# Editing a minibinder against a bacterial GrpB family protein

The target is a GrpB family protein from bacteria.

Target sequence: MHIHHIGSTSIPGMSAKPVIDILIEVNDLGSAARFEKGMKMLGYESKGENGIPGRRFFQKGGRKRTHHVHLYESGHPDIRRHLAFRDYLISHPERAEEYAALKMKLAEMFPLDMAGYVDGKNGWIKETERLAEQWEKAGEDR

Starting binder: MIRRLIRLYYRFKRYFYEEGRDSPEARRLYREILELLREMGISEDFVRDLENSPFRSGDPAFSEEFFDNFRDFIDSVFDPY

Predicted complex (target, then binder):
């Protein structure tokens, strides 16, 4: 079992929502029911896949969320996607500063237009995911 | 497609609250949302589980919980960073 801090709160100096995203990788999802029972005892609400096949999603804090947990079995593509994004931005501070500046610009441009804010980030996020994947693959080949 | 999804969501929410859970416009907009989710790659099993969820109760607390959860779902899938 591997546990990772992911998302914007895992990147030094990045502006972020006050919700901590945790990724948990397990070798076998067959014991998910035991995991769900343990998570409930820790105060998490189980949300099933919550829209992503092969994910188990958990939330803590009720309407004022404090934590999200993303549980995956090894080999799920979202594991690499989240970790590469995090690691790339940690390794590329100028790129991370671009994201922080973009979020601030979009919040100023679209203070009451959430669709404009989210859409404005999407292209940058997709390109960064692509760059992060290429960067990770290049590191593996060396 | 994310922009269209979020705009459909706010239009749906408006009609739902203004005209009630029996609003023909709210039901039509929600069907559009579900079709868009399928187009965006959300699994059919998950979309099927959503089909009637906002219309099961007239309790305002139920509606608030539905919209909070739906927004978290959108964020967790389409705006994860």
């Amino acid at each position: 079992m591997h546990i990772h801090h992911i998302g914007s709160t895992s990147i030094p100096g990045m502006s972020a929502k006050p919700v901590i995203d945790i990724l948990i990788e397990v070798n076998d999802l067959g014991s998910a029911a035991r995991f769900e029972k343990g998570m409930k005892m820790l105060g998490y609400e189980s949300k099933g896949e919550n829209g992503i096949p092969g994910r188990r999603f958990f939330q803590k804090g009720g309407r004022k969320r404090t934590h999200h947990v993303h549980l995956y079995e090894s080999g799920h593509p979202d594991i690499r996607r989240h970790l590469a994004f995090r690691d790339y931005l940690i390794s590329h501070p100028e790129r991370a500063e671009e994201y922080a500046a973009l979020k601030m610009k979009l919040a100023e441009m679209f203070p009451l237009d959430m669709a404009g804010y989210v859409d404005g980030k999407n292209g940058w996020i997709k390109e960064t995911e692509r760059l992060a994947e290429q960067w990770e693959k290049a590191g593996e080949d060396r | 497609m994310i922009r269209r999804l979020i705009r459909l969501y706010y239009r749906f929410k408006r009609y739902f609250y203004e005209e009630g859970r029996d609003s023909p416009e709210a039901r039509r907009l929600y069907r559009e949302i579900l079709e868009l989710l399928r187009e965006m790659g959300i699994s059919e099993d998950f979309v099927r589980d959503l089909e009637n969820s906002p219309f099961r109760s007239g309790d305002p607390a139920f509606s608030e919980e539905f919209f909070d959860n739906f927004r978290d779902f959108i964020d967790s899938v389409f705006d994860p960073y």

Every structure and binding outcome here comes from prediction, not measurement.

## Design 1: Ile2Arg, Asp68Gly and Asp72Glu

With Ile2Arg, Asp68Gly and Asp72Glu, the binder's predicted hold on the target loosens sharply. Originally, Asp68 and Asp72 form salt bridges with target Arg63 and Arg65, respectively, while Ile2 only grazes the target. The edited binder cannot be placed reliably, and no single edit can be blamed. The starting binder remains the reference, the best design so far, on which new edits are made.

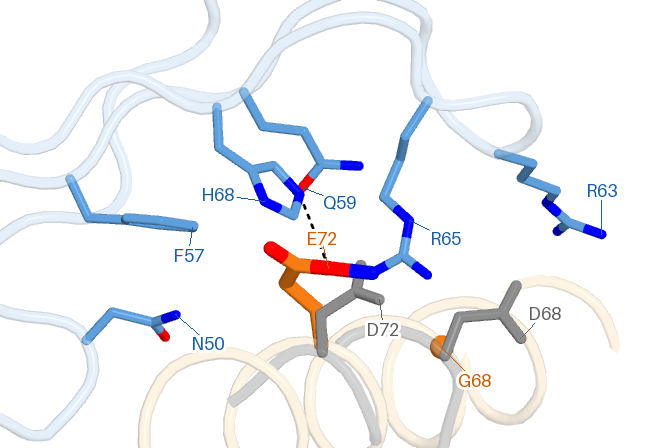
Asp72Glu and Asp68Gly near target Gln59, Arg63 and Arg65, with old side chains gray, new ones orange and target residues blue. Each close-up shows one of several predicted models, with close polar atoms joined by dashes; the description keeps to bonds found in a majority of the models.

## Design 2: Asp45Glu

With Asp45Glu, predicted binding improves. Asp45, in helix 3, has no lasting target contact, whereas Glu45 forms a salt bridge with target Arg56 and a hydrogen bond to the backbone of target Glu49. Binder Ser43 also gains hydrogen bonds to target Glu49 and Gly51. The extra methylene probably supplies enough reach to outweigh the like charge of Glu49. This design becomes the reference.

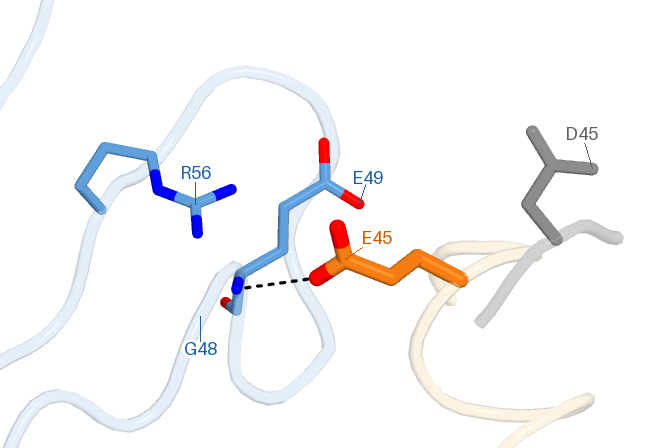
Asp45Glu beside target Gly48, Glu49 and Arg56.

## Design 3: Ser43Val

For Ser43Val, the model expects binding to fall steeply. In the reference, this loop serine nestles against target Glu49, Gly51 and Pro53. Valine has no hydroxyl for hydrogen bonding, and its branch may crowd the site, though the variant yields no dependable pose to confirm this. Ser43 stays.

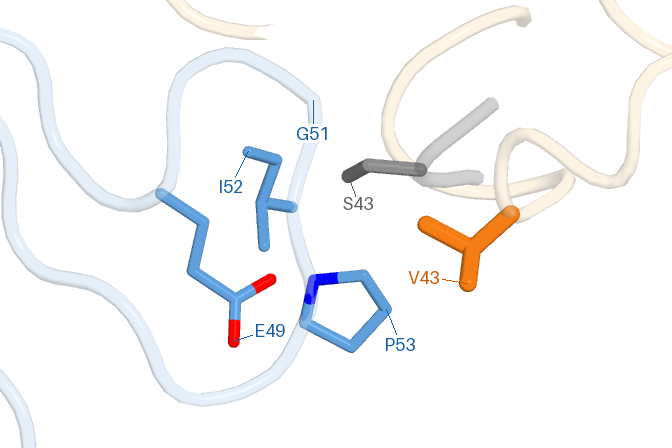
Ser43Val beside target Glu49, Gly51, Ile52 and Pro53.

## Design 4: Asp72Ser

Asp72Ser in the binder is expected to raise affinity for the target. This helix 4 position trades its salt bridge with target Arg65 for hydrogen bonds to target Asn50 and Gln59. Meanwhile, binder Asp68 switches from target Arg63 to Arg65. A small hydroxyl seems to suit the site, with a nearby acid taking over the charge pairing. The edit joins Asp45Glu in the reference.

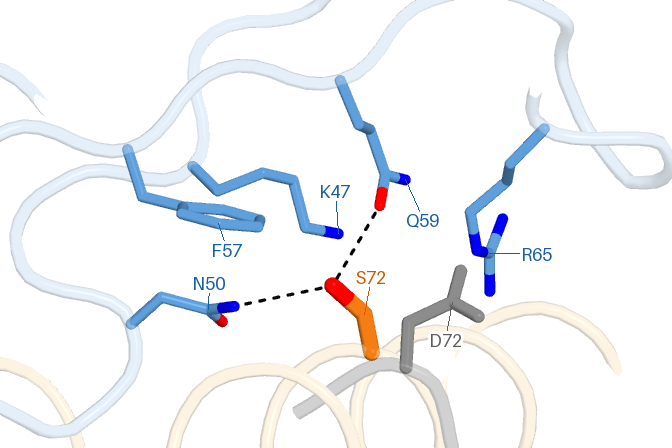
Asp72Ser among target Asn50, Gln59 and Arg65.

## Design 5: Glu18Arg

Glu18Arg leaves the predicted hold neither tighter nor looser. Neither residue at this helix 1 position steadily touches the target, which probably explains why even a charge reversal matters little. The reference keeps Glu18.

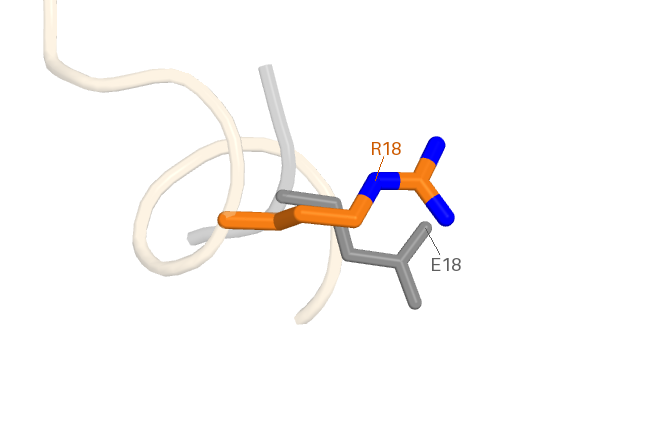
Glu18Arg, with no target residue close enough to draw.

## Design 6: Glu45Asp, Asp68Thr and Phe78Met

With Glu45Asp, Asp68Thr and Phe78Met, the modelled hold loosens greatly. The edits shorten the acid that reaches target Arg56, remove the charge paired with target Arg65, and replace a ring that brushes target Val118. Disrupted salt bridges are a plausible cause, but no trustworthy complex emerges to show it. None of the edits is kept.

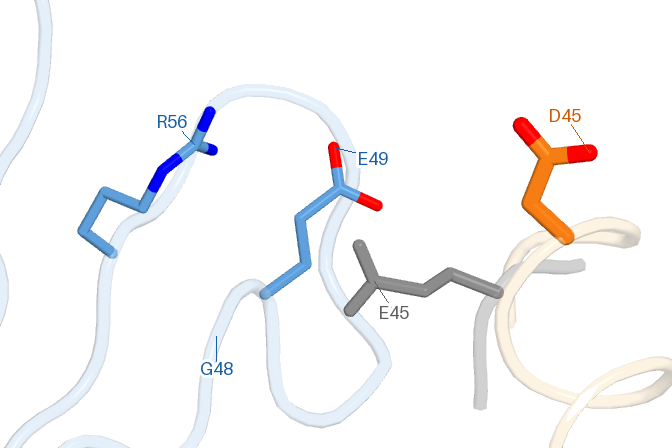
Glu45Asp beside target Gly48, Glu49 and Arg56.

## Design 7: Arg71Met

With Arg71Met, predicted binding weakens. Both side chains rest against target Met114 from helix 4, so the local contacts do not explain the drop. Elsewhere, binder Ile2, Glu45 and Asp68 lose contacts, which may or may not contribute. Arg71 stays.

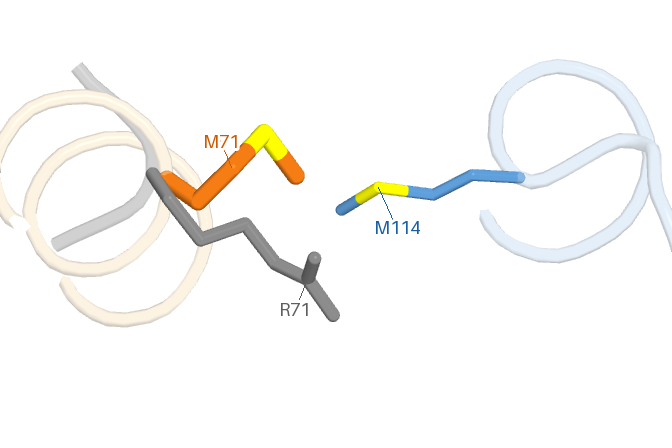
Arg71Met next to target Met114.

## Design 8: Glu45Val, Ser76Thr and Tyr81Lys

For Glu45Val, Ser76Thr and Tyr81Lys, the model expects binding to fall sharply. Valine cannot keep the salt bridge to target Arg56, and threonine adds bulk where Ser76 hydrogen-bonds to target Asn50 and Arg55. Lysine replaces the terminal ring that lies against target His82, Phe85, Tyr99 and Ile125. Any of these could matter, and the variant's placement is uncertain. The reference stands.

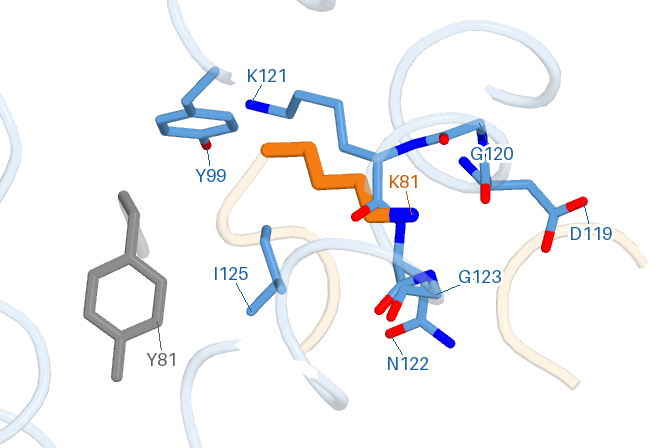
Tyr81Lys, with the variant laid onto the earlier design's pose, near target Tyr99, Lys121 and Ile125.

## Design 9: Tyr10Leu, Ser43Arg and Ser72Tyr

Together, Tyr10Leu, Ser43Arg and Ser72Tyr are expected to lower affinity greatly. Leu10 loses the tyrosine's contact with target Met114. Arg43 still touches target Pro53 but gives up the hydrogen bonds to target Glu49 and Gly51. Tyr72 spreads across target Phe57, Gln59, Arg65 and His68, but lacks serine's bonds to target Asn50. Loosening around the target's Glu49 loop may outweigh the new contacts, though no edit is isolated. All are discarded.

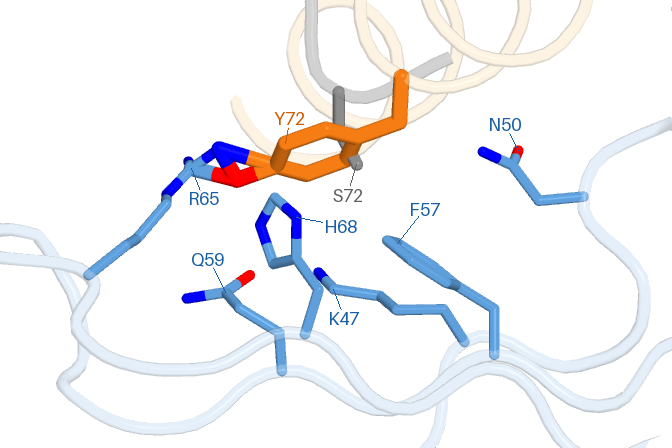
Ser72Tyr among target Asn50, Phe57, Gln59, Arg65 and His68.

## Design 10: Asp79Phe

Asp79Phe makes the predicted hold looser. In the binder's tail, Asp79 forms salt bridges with target Lys17 and Lys121 and touches target Val118. Phenylalanine retains only the Val118 contact, suggesting that negative charge is worth more here than nonpolar bulk. Asp79 stays.

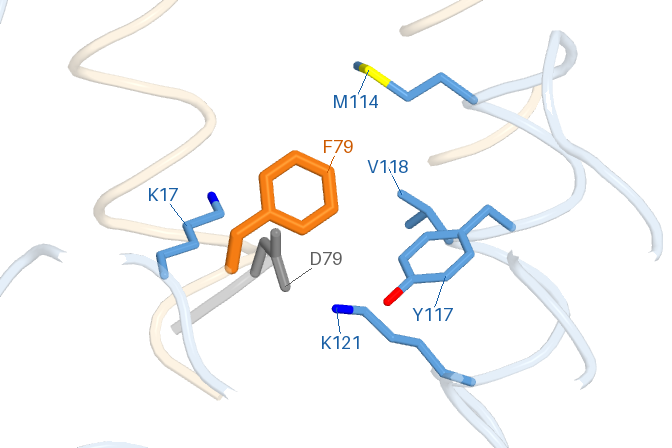
Asp79Phe near target Lys17, Val118 and Lys121.

## Design 11: Phe73Arg, Asp79Asn and Tyr81Met

With Phe73Arg, Asp79Asn and Tyr81Met, the computed hold loosens drastically. The edits remove a ring lying on target Asn50 and Gly51, the charge paired with the target lysines, and a tyrosine that hydrogen-bonds to target Arg81 and Glu129. No reliable arrangement is found, and the losses cannot be separated. The reference is unchanged.

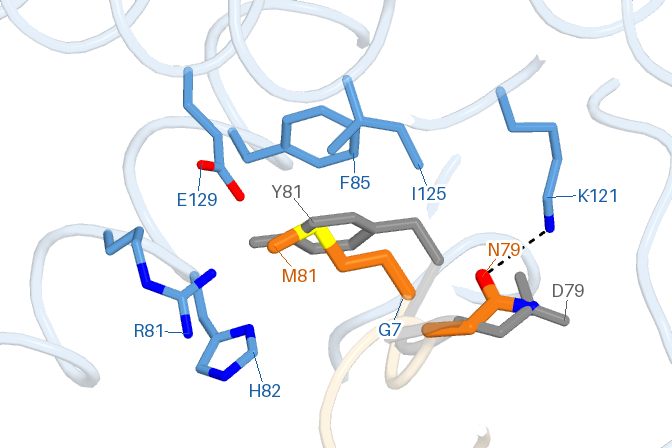
Tyr81Met and Asp79Asn near target Arg81, Phe85, Lys121 and Glu129.

## Design 12: Phe73Met

With Phe73Met, predicted binding holds steady. Methionine, in helix 4, keeps the contact with target Asn50 but not with Gly51. A flexible nonpolar chain apparently substitutes adequately for the ring. With nothing gained, the reference keeps Phe73.

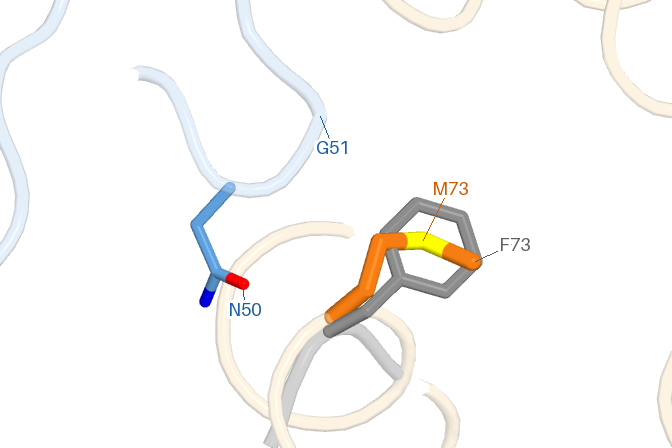
Phe73Met beside target Asn50 and Gly51.

## Design 13: Ala61Glu

For Ala61Glu, the model expects binding to hold. Neither residue at this helix 4 position makes a persistent target contact, so the added acid seems to find no partner. The edit is not carried forward.

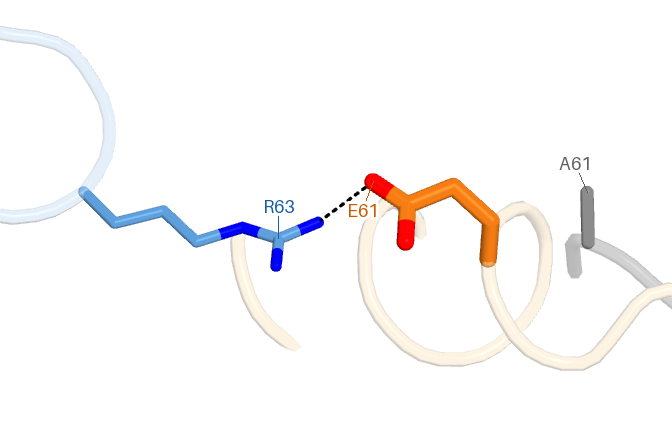
Ala61Glu near target Arg63, with the old binder laid onto the new pose.

## Design 14: Tyr30Leu

Tyr30Leu is expected to leave affinity intact. This helix 2 position has no stable contact with the target before or after, consistent with a site outside the interface. Tyr30 stays.

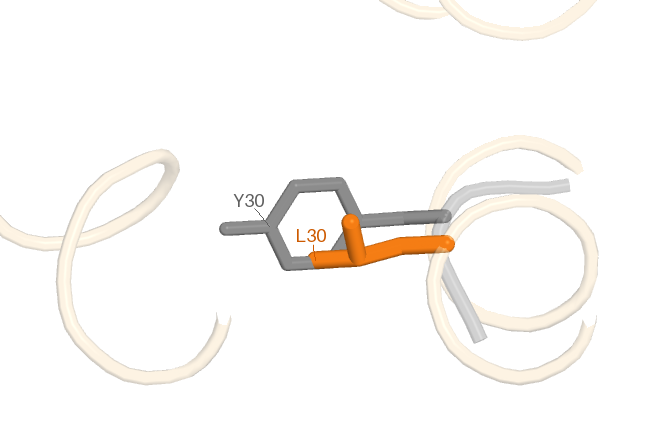
Tyr30Leu, with no target residue within drawing range.

## Design 15: Tyr81Gln

Tyr81Gln gives a looser predicted hold. Glutamine still touches target Phe85 and Ile125 and hydrogen-bonds to target His82, but the bonds to target Arg81 and Glu129 disappear. Tyrosine probably suits this mixed pocket because it combines a broad ring with a far-reaching hydroxyl. The reference keeps it.

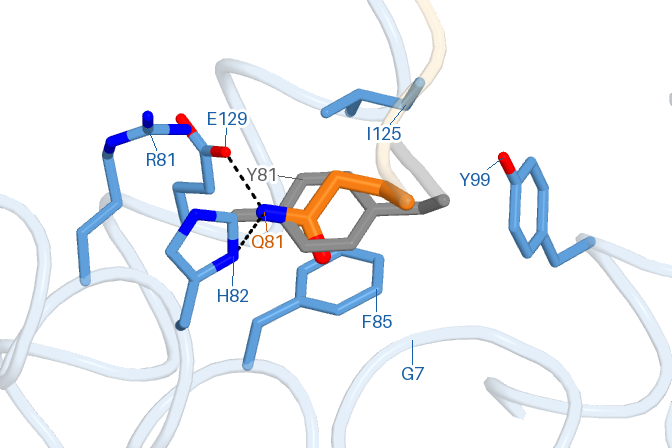
Tyr81Gln among target Arg81, His82, Phe85, Ile125 and Glu129.

## Design 16: Leu5Phe, Tyr10Glu and Glu65Asp

With Leu5Phe, Tyr10Glu and Glu65Asp, the predicted hold tightens. In helix 4, Asp65 forms a salt bridge with target Arg63 that Glu65 lacks. In helix 1, position 5 remains out of steady contact, while Glu10 gives up target Met114 and sits near the like charge of target Asp113. The new bridge may outweigh that apparent cost, but no edit is tested alone. All three enter the reference.

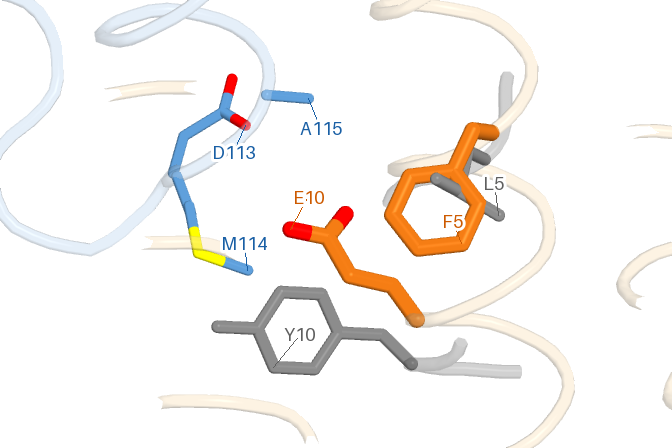
Tyr10Glu and Leu5Phe, shown with target Asp113, Met114 and Ala115.

## Design 17: Ile42Leu

With Ile42Leu, predicted binding weakens. The loop isoleucine sits against target Gly51, whereas leucine only skims target Gly51 and Pro53. The side chains are equal in size, so the position of the branch probably determines the fit. Ile42 stays.

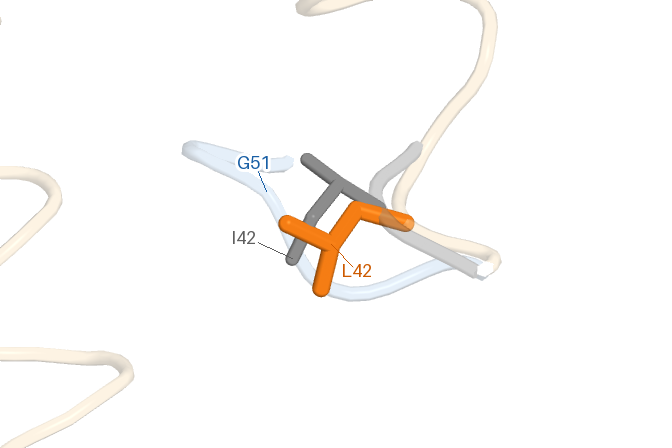
Ile42Leu beside target Gly51.

## The resulting binder

Design 16 is the best overall, carrying Leu5Phe, Tyr10Glu, Asp45Glu, Glu65Asp and Asp72Ser. It is predicted to bind far better than the starting binder, with a confidently modelled interface.

Final binder: MIRRFIRLYERFKRYFYEEGRDSPEARRLYREILELLREMGISEEFVRDLENSPFRSGDPAFSEDFFDNFRSFIDSVFDPY

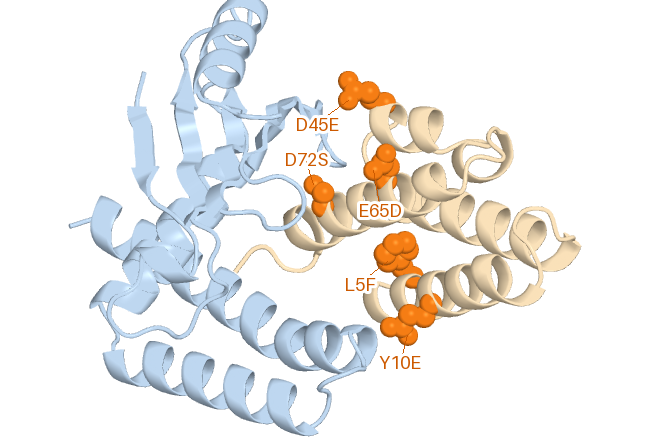
The whole final complex, with the target pale blue, the binder pale orange and side chains that differ from the start as orange spheres.

## What this target wants from a binder

The predictions favor a close fit to the target loop from Glu49 to Pro53. On the binder, that means isoleucine at 42, a small hydrogen-bonding serine at 43 and 72, and an acid at 45 long enough to reach target Arg56. Binder position 73 accepts either phenylalanine or methionine.

They also favor acids facing the target's basic residues: binder Asp79 at target Lys17 and Lys121, and binder Asp65 and Asp68 at target Arg63 and Arg65, although positions 65 and 68 are only edited in combinations. Binder Tyr81 offers both a ring and a hydroxyl to its pocket, and binder Arg71 is preferred over methionine for unclear reasons.

The predictions disfavor enlarging binder Ser43, shifting the branch of Ile42, shortening Glu45, or removing the charge of Asp79 or the ring of Tyr81. The edits tried at binder positions 18, 30 and 61, which lack steady target contacts, bring no expected gain.